Designing a minibinder against a Hoeflea response regulator receiver domain

The site on this receiver domain protein from Hoeflea posed a problem of mixed chemistry. An isoleucine and two phenylalanines lay among acidic and basic side chains, spread over helices, loops and a strand. Covering nonpolar groups is generally favorable, but taking water away from their charged neighbors carries a cost, and a binder had to cope with both.

Target sequence: MLNLLLIDDDPNQHKILSCFLRKKYGADADFTSALDLDEALAHLAGQSFDVIFLDNRLPPYSDFTETIGGIVDISPDSDIYLISADRDKVSLNLCKSHGIVEMIDKFELREAVSEGLLG

Starting binder, 68 residues: MNFSEEFLKELEYYKERIEKAKSKEELLEIMQELLDRAAEAIDSGNQDEEMEEFMDLVKYAFEKAKKQ

In silico complex, binder last:
Amino acid sequence: MLNLLLIDDDPNQHKILSCFLRKKYGADADFTSALDLDEALAHLAGQSFDVIFLDNRLPPYSDFTETIGGIVDISPDSDIYLISADRDKVSLNLCKSHGIVEMIDKFELREAVSEGLLG
Amino acid sequence: MNFSEEFLKELEYYKERIEKAKSKEELLEIMQELLDRAAEAIDSGNQDEEMEEFMDLVKYAFEKAKKQ
């Protein structure tokens, strides 16, 4: 069972990722949604996740550097991926220094999952 | 699978916009619109097939944007 959390303020992203996961994994993946940081922290307090997708843009915060600390502190065994709509504007070295395993372009997520990002 | 005439016209509309786009910023905007359309297709009757067609166009736009 692969337990996933998506942290993204756009409900459409949750619909799309849920669809990709259902198609690839069926019942072998369990998908949880958080539309803001408070929801994400509530979920993290109640269960563990194998994978966390964190959108770089998460209002009211400017970028992931304002959100990542609280997430990492409560999820030491999770693989955290940063989702960005423009990866050219996000430093990979900065991501990794904050404990993010990799940065993924928002518009390439289907291909990344299909190609085995999550196994 | 038989897509409606309206759906096929919409796919052609987006393909034309991708081919005519002149900047990475324009392509990013089109990609977000397509992603929203893919999400809407999930809510409709032919959700998986129509969603995949929109996502194929996202991939097309993404590959073009990489060359900008």

Nothing was tested at the bench, and every structure and effect on binding described here was a model's prediction. A script chose the mutations, and each trial was compared with the parent, the best design up to that point. All mutations were in the binder.

Trial 1 made F62N in helix 3, where the phenylalanine had rested against target D105 and E108. The result was a predicted gain, and the variant became the parent. N62 formed hydrogen bonds to both acids, and binder K66 gained a salt bridge to target E108, while binder K59 drew back from target E111. An amide that donates hydrogen bonds probably suited the carboxylates better than a nonpolar ring.

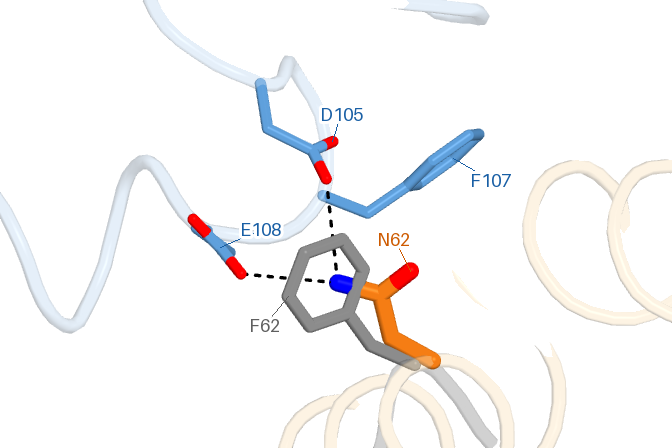
F62N beside target D105, F107 and E108, with the old side chain in gray, the new one in orange and target residues in blue. These views use one predicted model apiece and draw its polar contacts as dashes; some don't hold up in repeat predictions, and the text doesn't count them.

In trial 2, L35E replaced a helix 2 leucine that packed against target I16 and F107. A large predicted loss followed. E35 kept both contacts and added a hydrogen bond to target Q13, but binder E52 lost its salt bridge to target R110. The new bond probably could not repay the cost of placing a charge against nonpolar side chains.

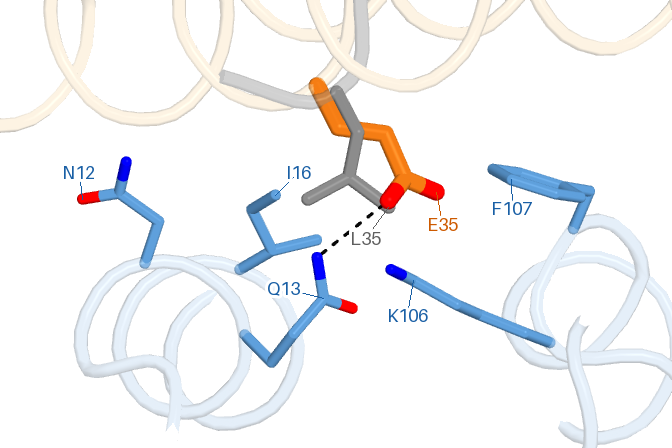
L35E with target Q13, I16 and F107.

Trial 3 combined D36Y+A39I+D43Y+V58I. In helix 2, D36 had hydrogen-bonded to target N12, A39 had nestled against target N12, K15 and I16, and D43 had paired with target K15. In helix 3, V58 had touched target F107. The set gave a predicted loss. Y36 found no steady partner, Y43 met target K15 without a salt bridge, and both isoleucines stayed in contact with the target. Binder L28, Q32 and L35 also lost contacts, suggesting that the added bulk shifted helix 2.

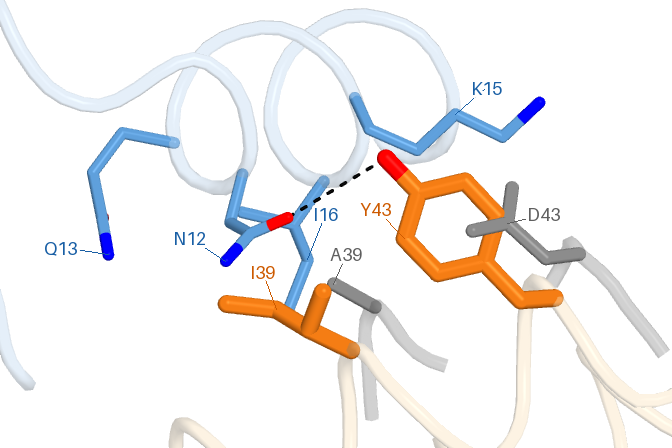
A39I and D43Y with target N12, K15 and I16.

Trial 4, E52R, reversed the charge of a helix 3 residue that formed salt bridges with target K23 and R110. The predicted loss was large. R52 sat close to the like charge of target K23, and binder M55 lost its backbone hydrogen bond to target R110. Trading attraction for repulsion likely outweighed a new salt bridge between binder K59 and target E111.

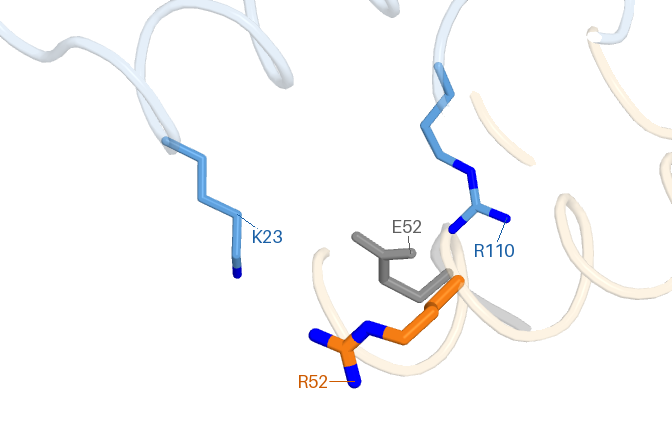
E52R with target K23 and R110.

Trial 5 shortened the same partner of target K23 and R110 with E52D. Predicted binding was about level, so the parent stayed. D52 kept both salt bridges and made a backbone hydrogen bond to target R110, while binder M55 lost its own. Either acid could apparently reach the basic pair.

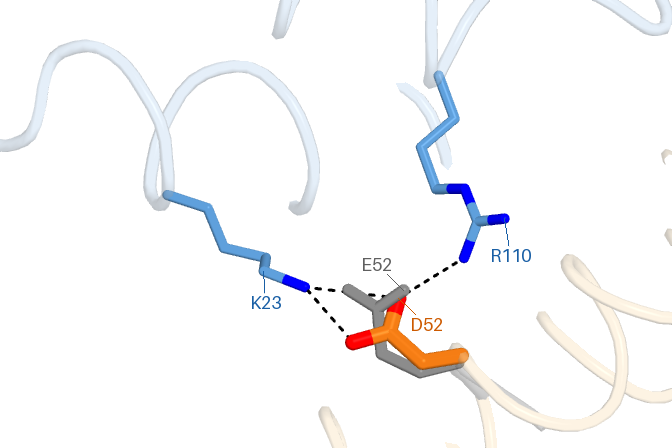
E52D with target K23 and R110.

In trial 6, L35Q put an amide in place of the leucine lying on target I16 and F107. The prediction hardly moved, and the mutation was not kept. Q35 preserved that packing and hydrogen-bonded to target Q13, just as E35 had. Since glutamine and glutamate have nearly the same shape, the comparison pointed to charge as the cause of the loss with L35E.

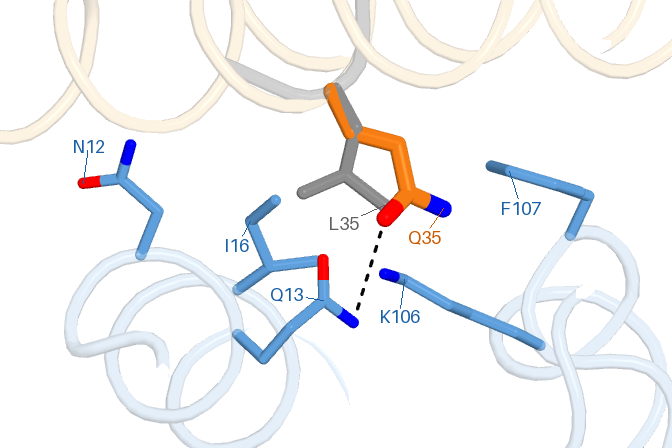
L35Q with target Q13, I16 and F107.

Trial 7 made K9R in helix 1, at a lysine with no lasting target contact. It was neutral in the model, and the parent was retained. The arginine found no partner either, as expected for a position away from the interface.

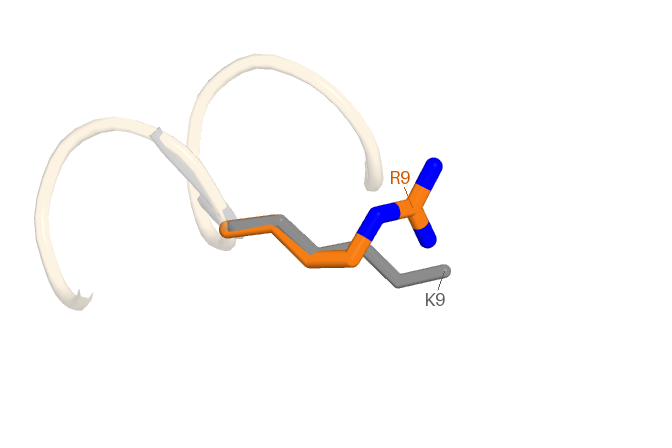
K9R, with no target residue near enough to draw.

Trial 8, M51L, altered a helix 3 methionine that lay against target C19 and F20. There was no appreciable predicted change, and M51 stayed. The leucine reached only target C19, which suggested that contact with target F20 from this position was dispensable.

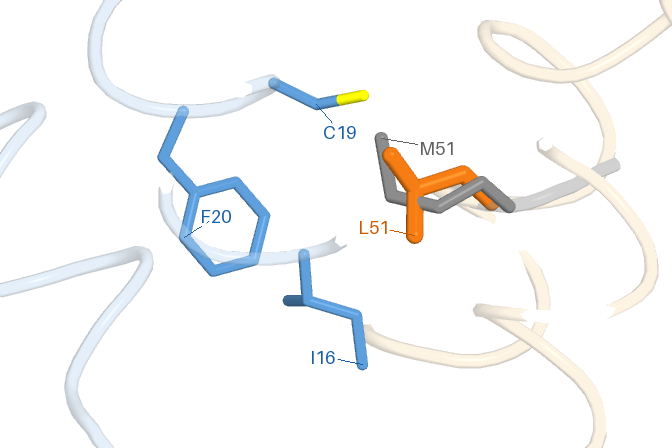
M51L with target I16, C19 and F20.

Trial 9 introduced L28I+A39L+D43E+N62M. L28 in helix 2 had touched target F107, A39 had faced target N12, K15 and I16, D43 had paired with target K15, and N62 had bonded to target D105 and E108. Together the mutations produced a large predicted loss. I28 kept its packing and E43 its salt bridge, but L39 lost target I16, M62 met the acids without hydrogen bonds, and binder D36 let go of target N12. The missing hydrogen bonds were a plausible cause, though no mutation was isolated.

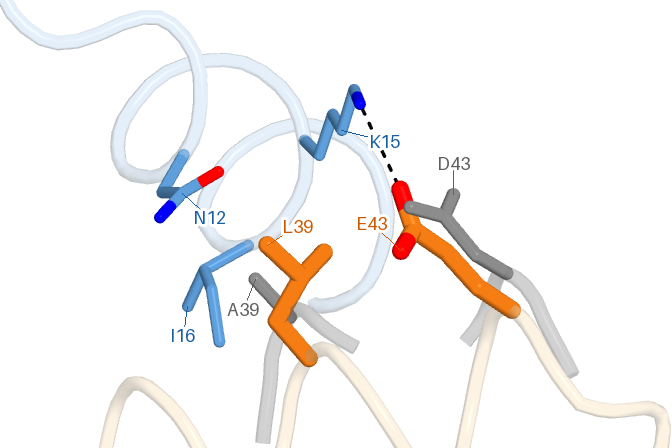
A39L and D43E with target N12, K15 and I16.

Trial 10 applied Q32I+L35T+A39H+D48Y. In helix 2, Q32 had hydrogen-bonded to target K106, and L35 and A39 had both contacted target I16 and its neighbors. D48 in helix 3 had formed a salt bridge with target R22. The model returned a large predicted loss. It could not place this binder reliably on the target, so there were no trustworthy contacts to explain the result.

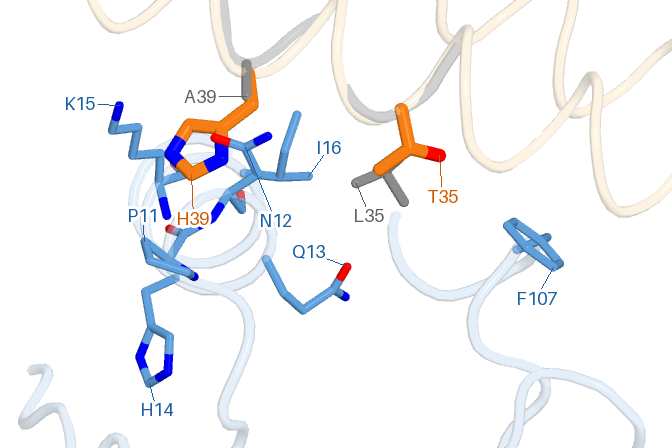
A39H and L35T, with the variant laid onto the parent's pose, near target N12, K15, I16 and F107.

Trial 11 tested D43E+E52V+K59R+K66I. D43 had paired with target K15, E52 with target K23 and R110, and K66 with target E108, while K59 had only grazed target R110 and E111. This brought a large predicted loss. E43 held its salt bridge and R59 leaned on target E111, but V52 and I66 scarcely reached the target, and binder M55 lost its backbone hydrogen bond. Removing ion pairs from helix 3 probably contributed.

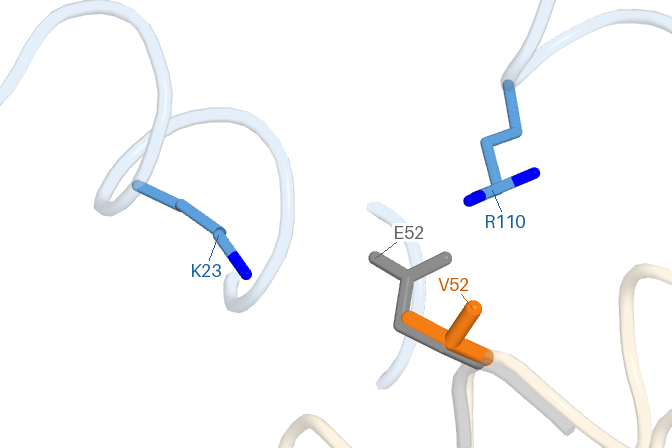
E52V with target K23 and R110.

Trial 12 made L35K+I42V+M55F+N62L. L35 had covered target I16 and F107, I42 in helix 2 target I16 and C19, and M55 in helix 3 target F20 and R110. N62 had bonded to target D105 and E108. The outcome was a large predicted loss. K35 gained a salt bridge to target D10 and F55 met target I16 and R110, but V42 lost target I16 and L62 made no hydrogen bonds. Binder Q32, E52 and D56 also lost polar contacts, so the new ion pair seemed to come at a high price.

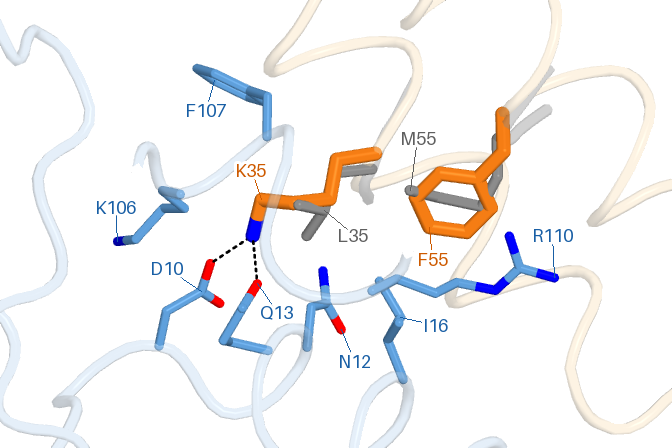
L35K and M55F with target D10, I16, F107 and R110.

Trial 13 took D43Y alone, replacing the acid paired with target K15. Predicted binding held roughly steady, and the parent stood. Y43 made no persistent contact, so that salt bridge appeared to add little, and this mutation by itself was unlikely to explain trial 3.

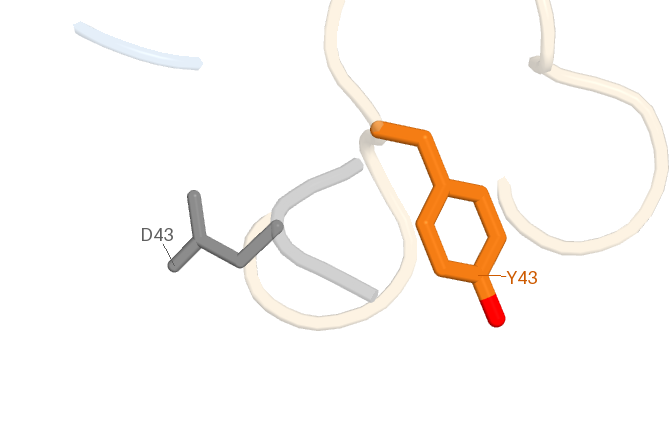
D43Y, with the parent laid onto the new pose and no target residue near enough to draw.

Trial 14 combined Q32F+L35F+D36Y+K66R. Q32 and D36 had hydrogen-bonded to target K106 and N12, respectively, L35 had lain on target I16 and F107, and K66 had paired with target E108. A predicted loss resulted. F32 packed against target A85 and F107, F35 against target Q13, I16 and F107, and Y36 only brushed target N12. R66 kept the salt bridge but approached the positive charge of target R87. The aromatic packing apparently failed to offset the poorer polar contacts.

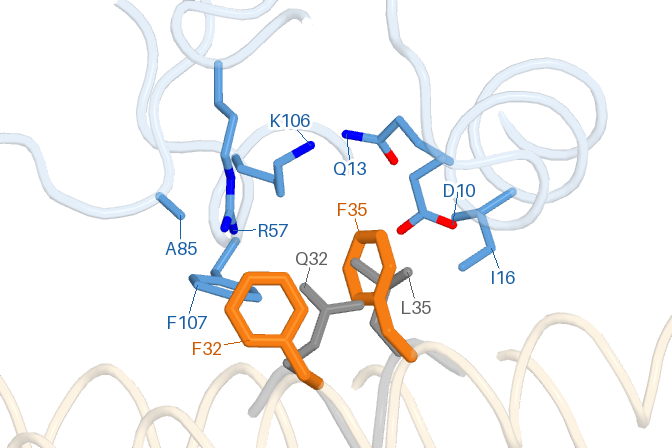
L35F and Q32F with target I16, A85, K106 and F107.

Trial 15 introduced A38S+I42F+E52Y+D56L. A38 in helix 2 had skimmed target I16, I42 had touched target I16 and C19, and both acids had paired with target R110, E52 also with target K23. The variant showed a large predicted loss. S38 stayed marginal, F42 kept only target C19, Y52 rested on target R110, and L56 had no stable partner. Stripping the acids from the basic patch was a likely contributor, although binder L28 also lost target F107.

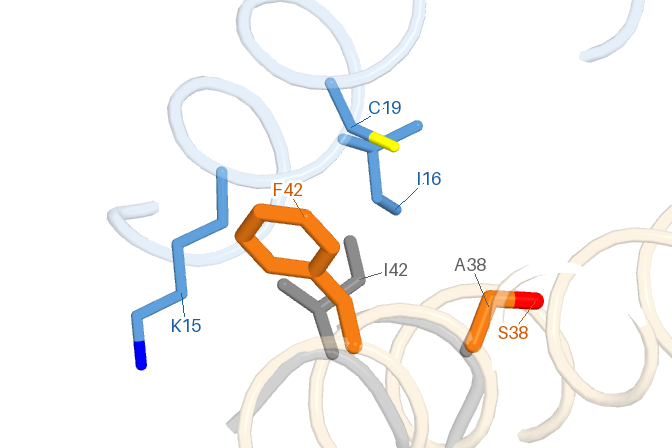
I42F and A38S with target K15, I16 and C19.

In trial 16, N62I replaced the amide bonded to target D105 and E108. This single mutation caused a large predicted loss. I62 packed against target F107 and E108, but its side chain could donate no hydrogen bond. Taken with trial 1, this suggested that a polar partner for the acids mattered more here than nonpolar contact.

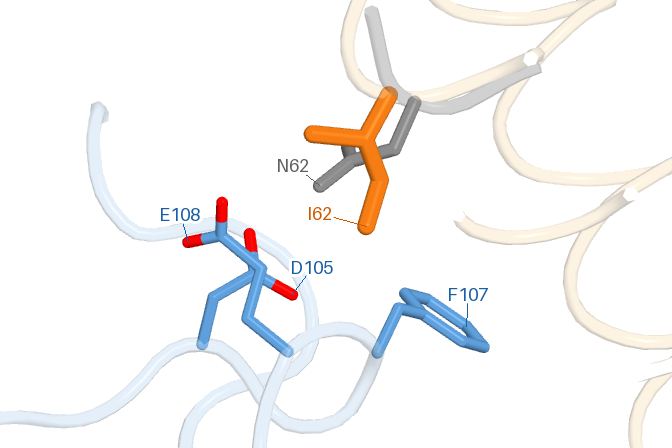
N62I with target D105, F107 and E108.

Trial 17, E52M, exchanged the partner of target K23 and R110 for an uncharged side chain of similar length. The predicted loss was again large. M52 lay on target R110 without salt bridges, and binder M55 lost its backbone hydrogen bond, though binder K59 paired with target E111. Losing the acid thus seemed costly even without the repulsion of E52R.

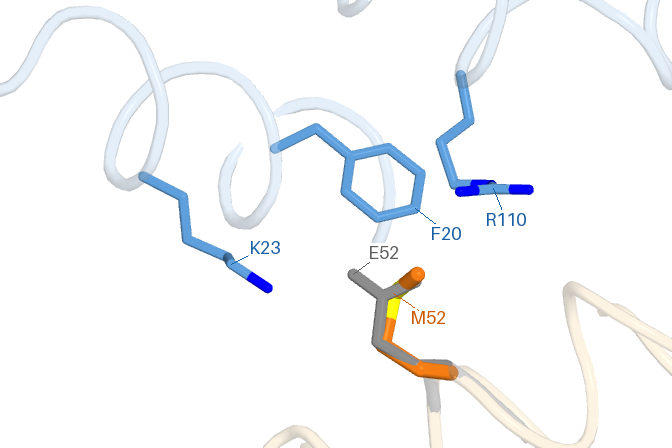
E52M with target F20, K23 and R110.

Trial 18 made M31A+L35Q+E52D+M55F. M31 in helix 2 had touched target F107, L35 target I16 and F107, E52 target K23 and R110, and M55 target F20 and R110. The combination yielded a predicted gain and became the parent. A31 and Q35 kept those packing partners, D52 kept both salt bridges and made a backbone hydrogen bond to target R110, and F55 spanned target I16, F20 and R110. Binder N62 traded its bond to target E108 for contact with target F107. The new ring may have covered the nonpolar patch more fully, but M55F had also been part of the loss in trial 12. Neither it nor M31A was tried alone, so the credit belonged to the set.

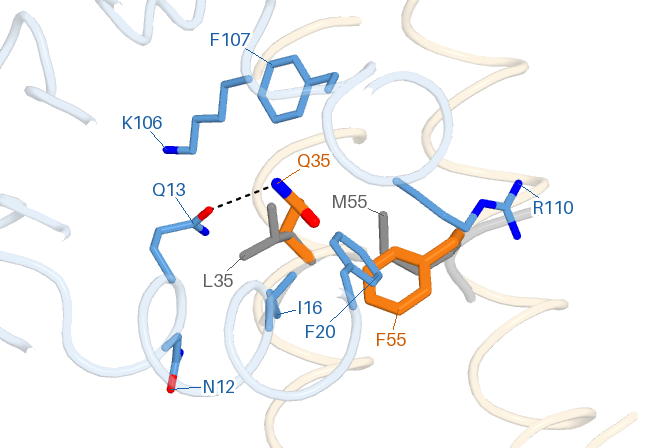
L35Q and M55F with target I16, F20, F107 and R110.

Trial 19 placed E5P near the start of helix 1, where the glutamate had no regular contact with the target. The prediction was essentially unchanged, and the mutation was left out. P5 also stayed clear of the target, and proline is often tolerated in the first turn of a helix.

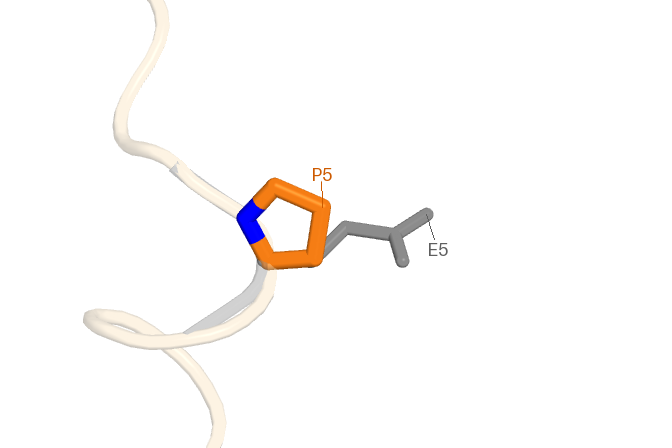
E5P, with no target residue near enough to draw.

The best design came from trial 18 and carried M31A+L35Q+E52D+M55F+F62N. It showed a large predicted gain over the start, with a confidently modelled interface.

Final sequence: MNFSEEFLKELEYYKERIEKAKSKEELLEIAQELQDRAAEAIDSGNQDEEMDEFFDLVKYANEKAKKQ

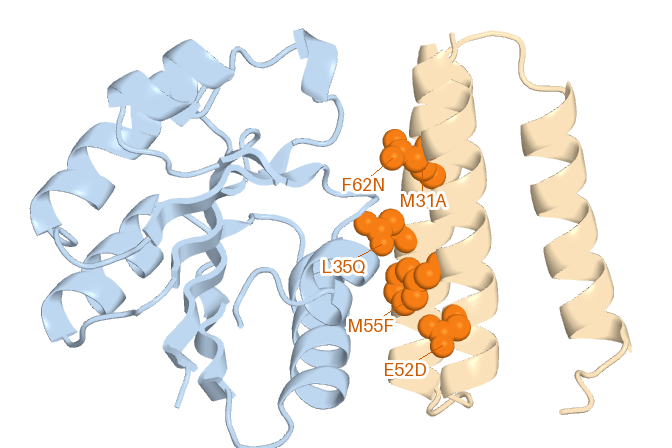
The whole final complex, with the target in pale blue, the binder in pale orange and side chains that differ from the start as orange spheres.

Overall, the predictions favored a binder that used helices 2 and 3 to cover target I16, F20 and F107 while matching the charged groups around them. The clearest preferences were an acid of either length at binder position 52, facing target K23 and R110, and a hydrogen-bonding asparagine at binder position 62, facing target D105. The center suited uncharged side chains: leucine or glutamine at binder position 35, alongside binder L28, A39, I42 and V58, with A31 and F55 in the best combination. Binder K24 (to target D86 and D88), Q32, D36, D56 and K66 supplied further polar contacts whose individual worth was not tested, while binder positions 5, 9, 43 and 51 tolerated the single mutations tried. The predictions disfavored removing or reversing the charge at position 52, a nonpolar residue at 62, an acid at 35, and several bulky replacements at once along helix 2.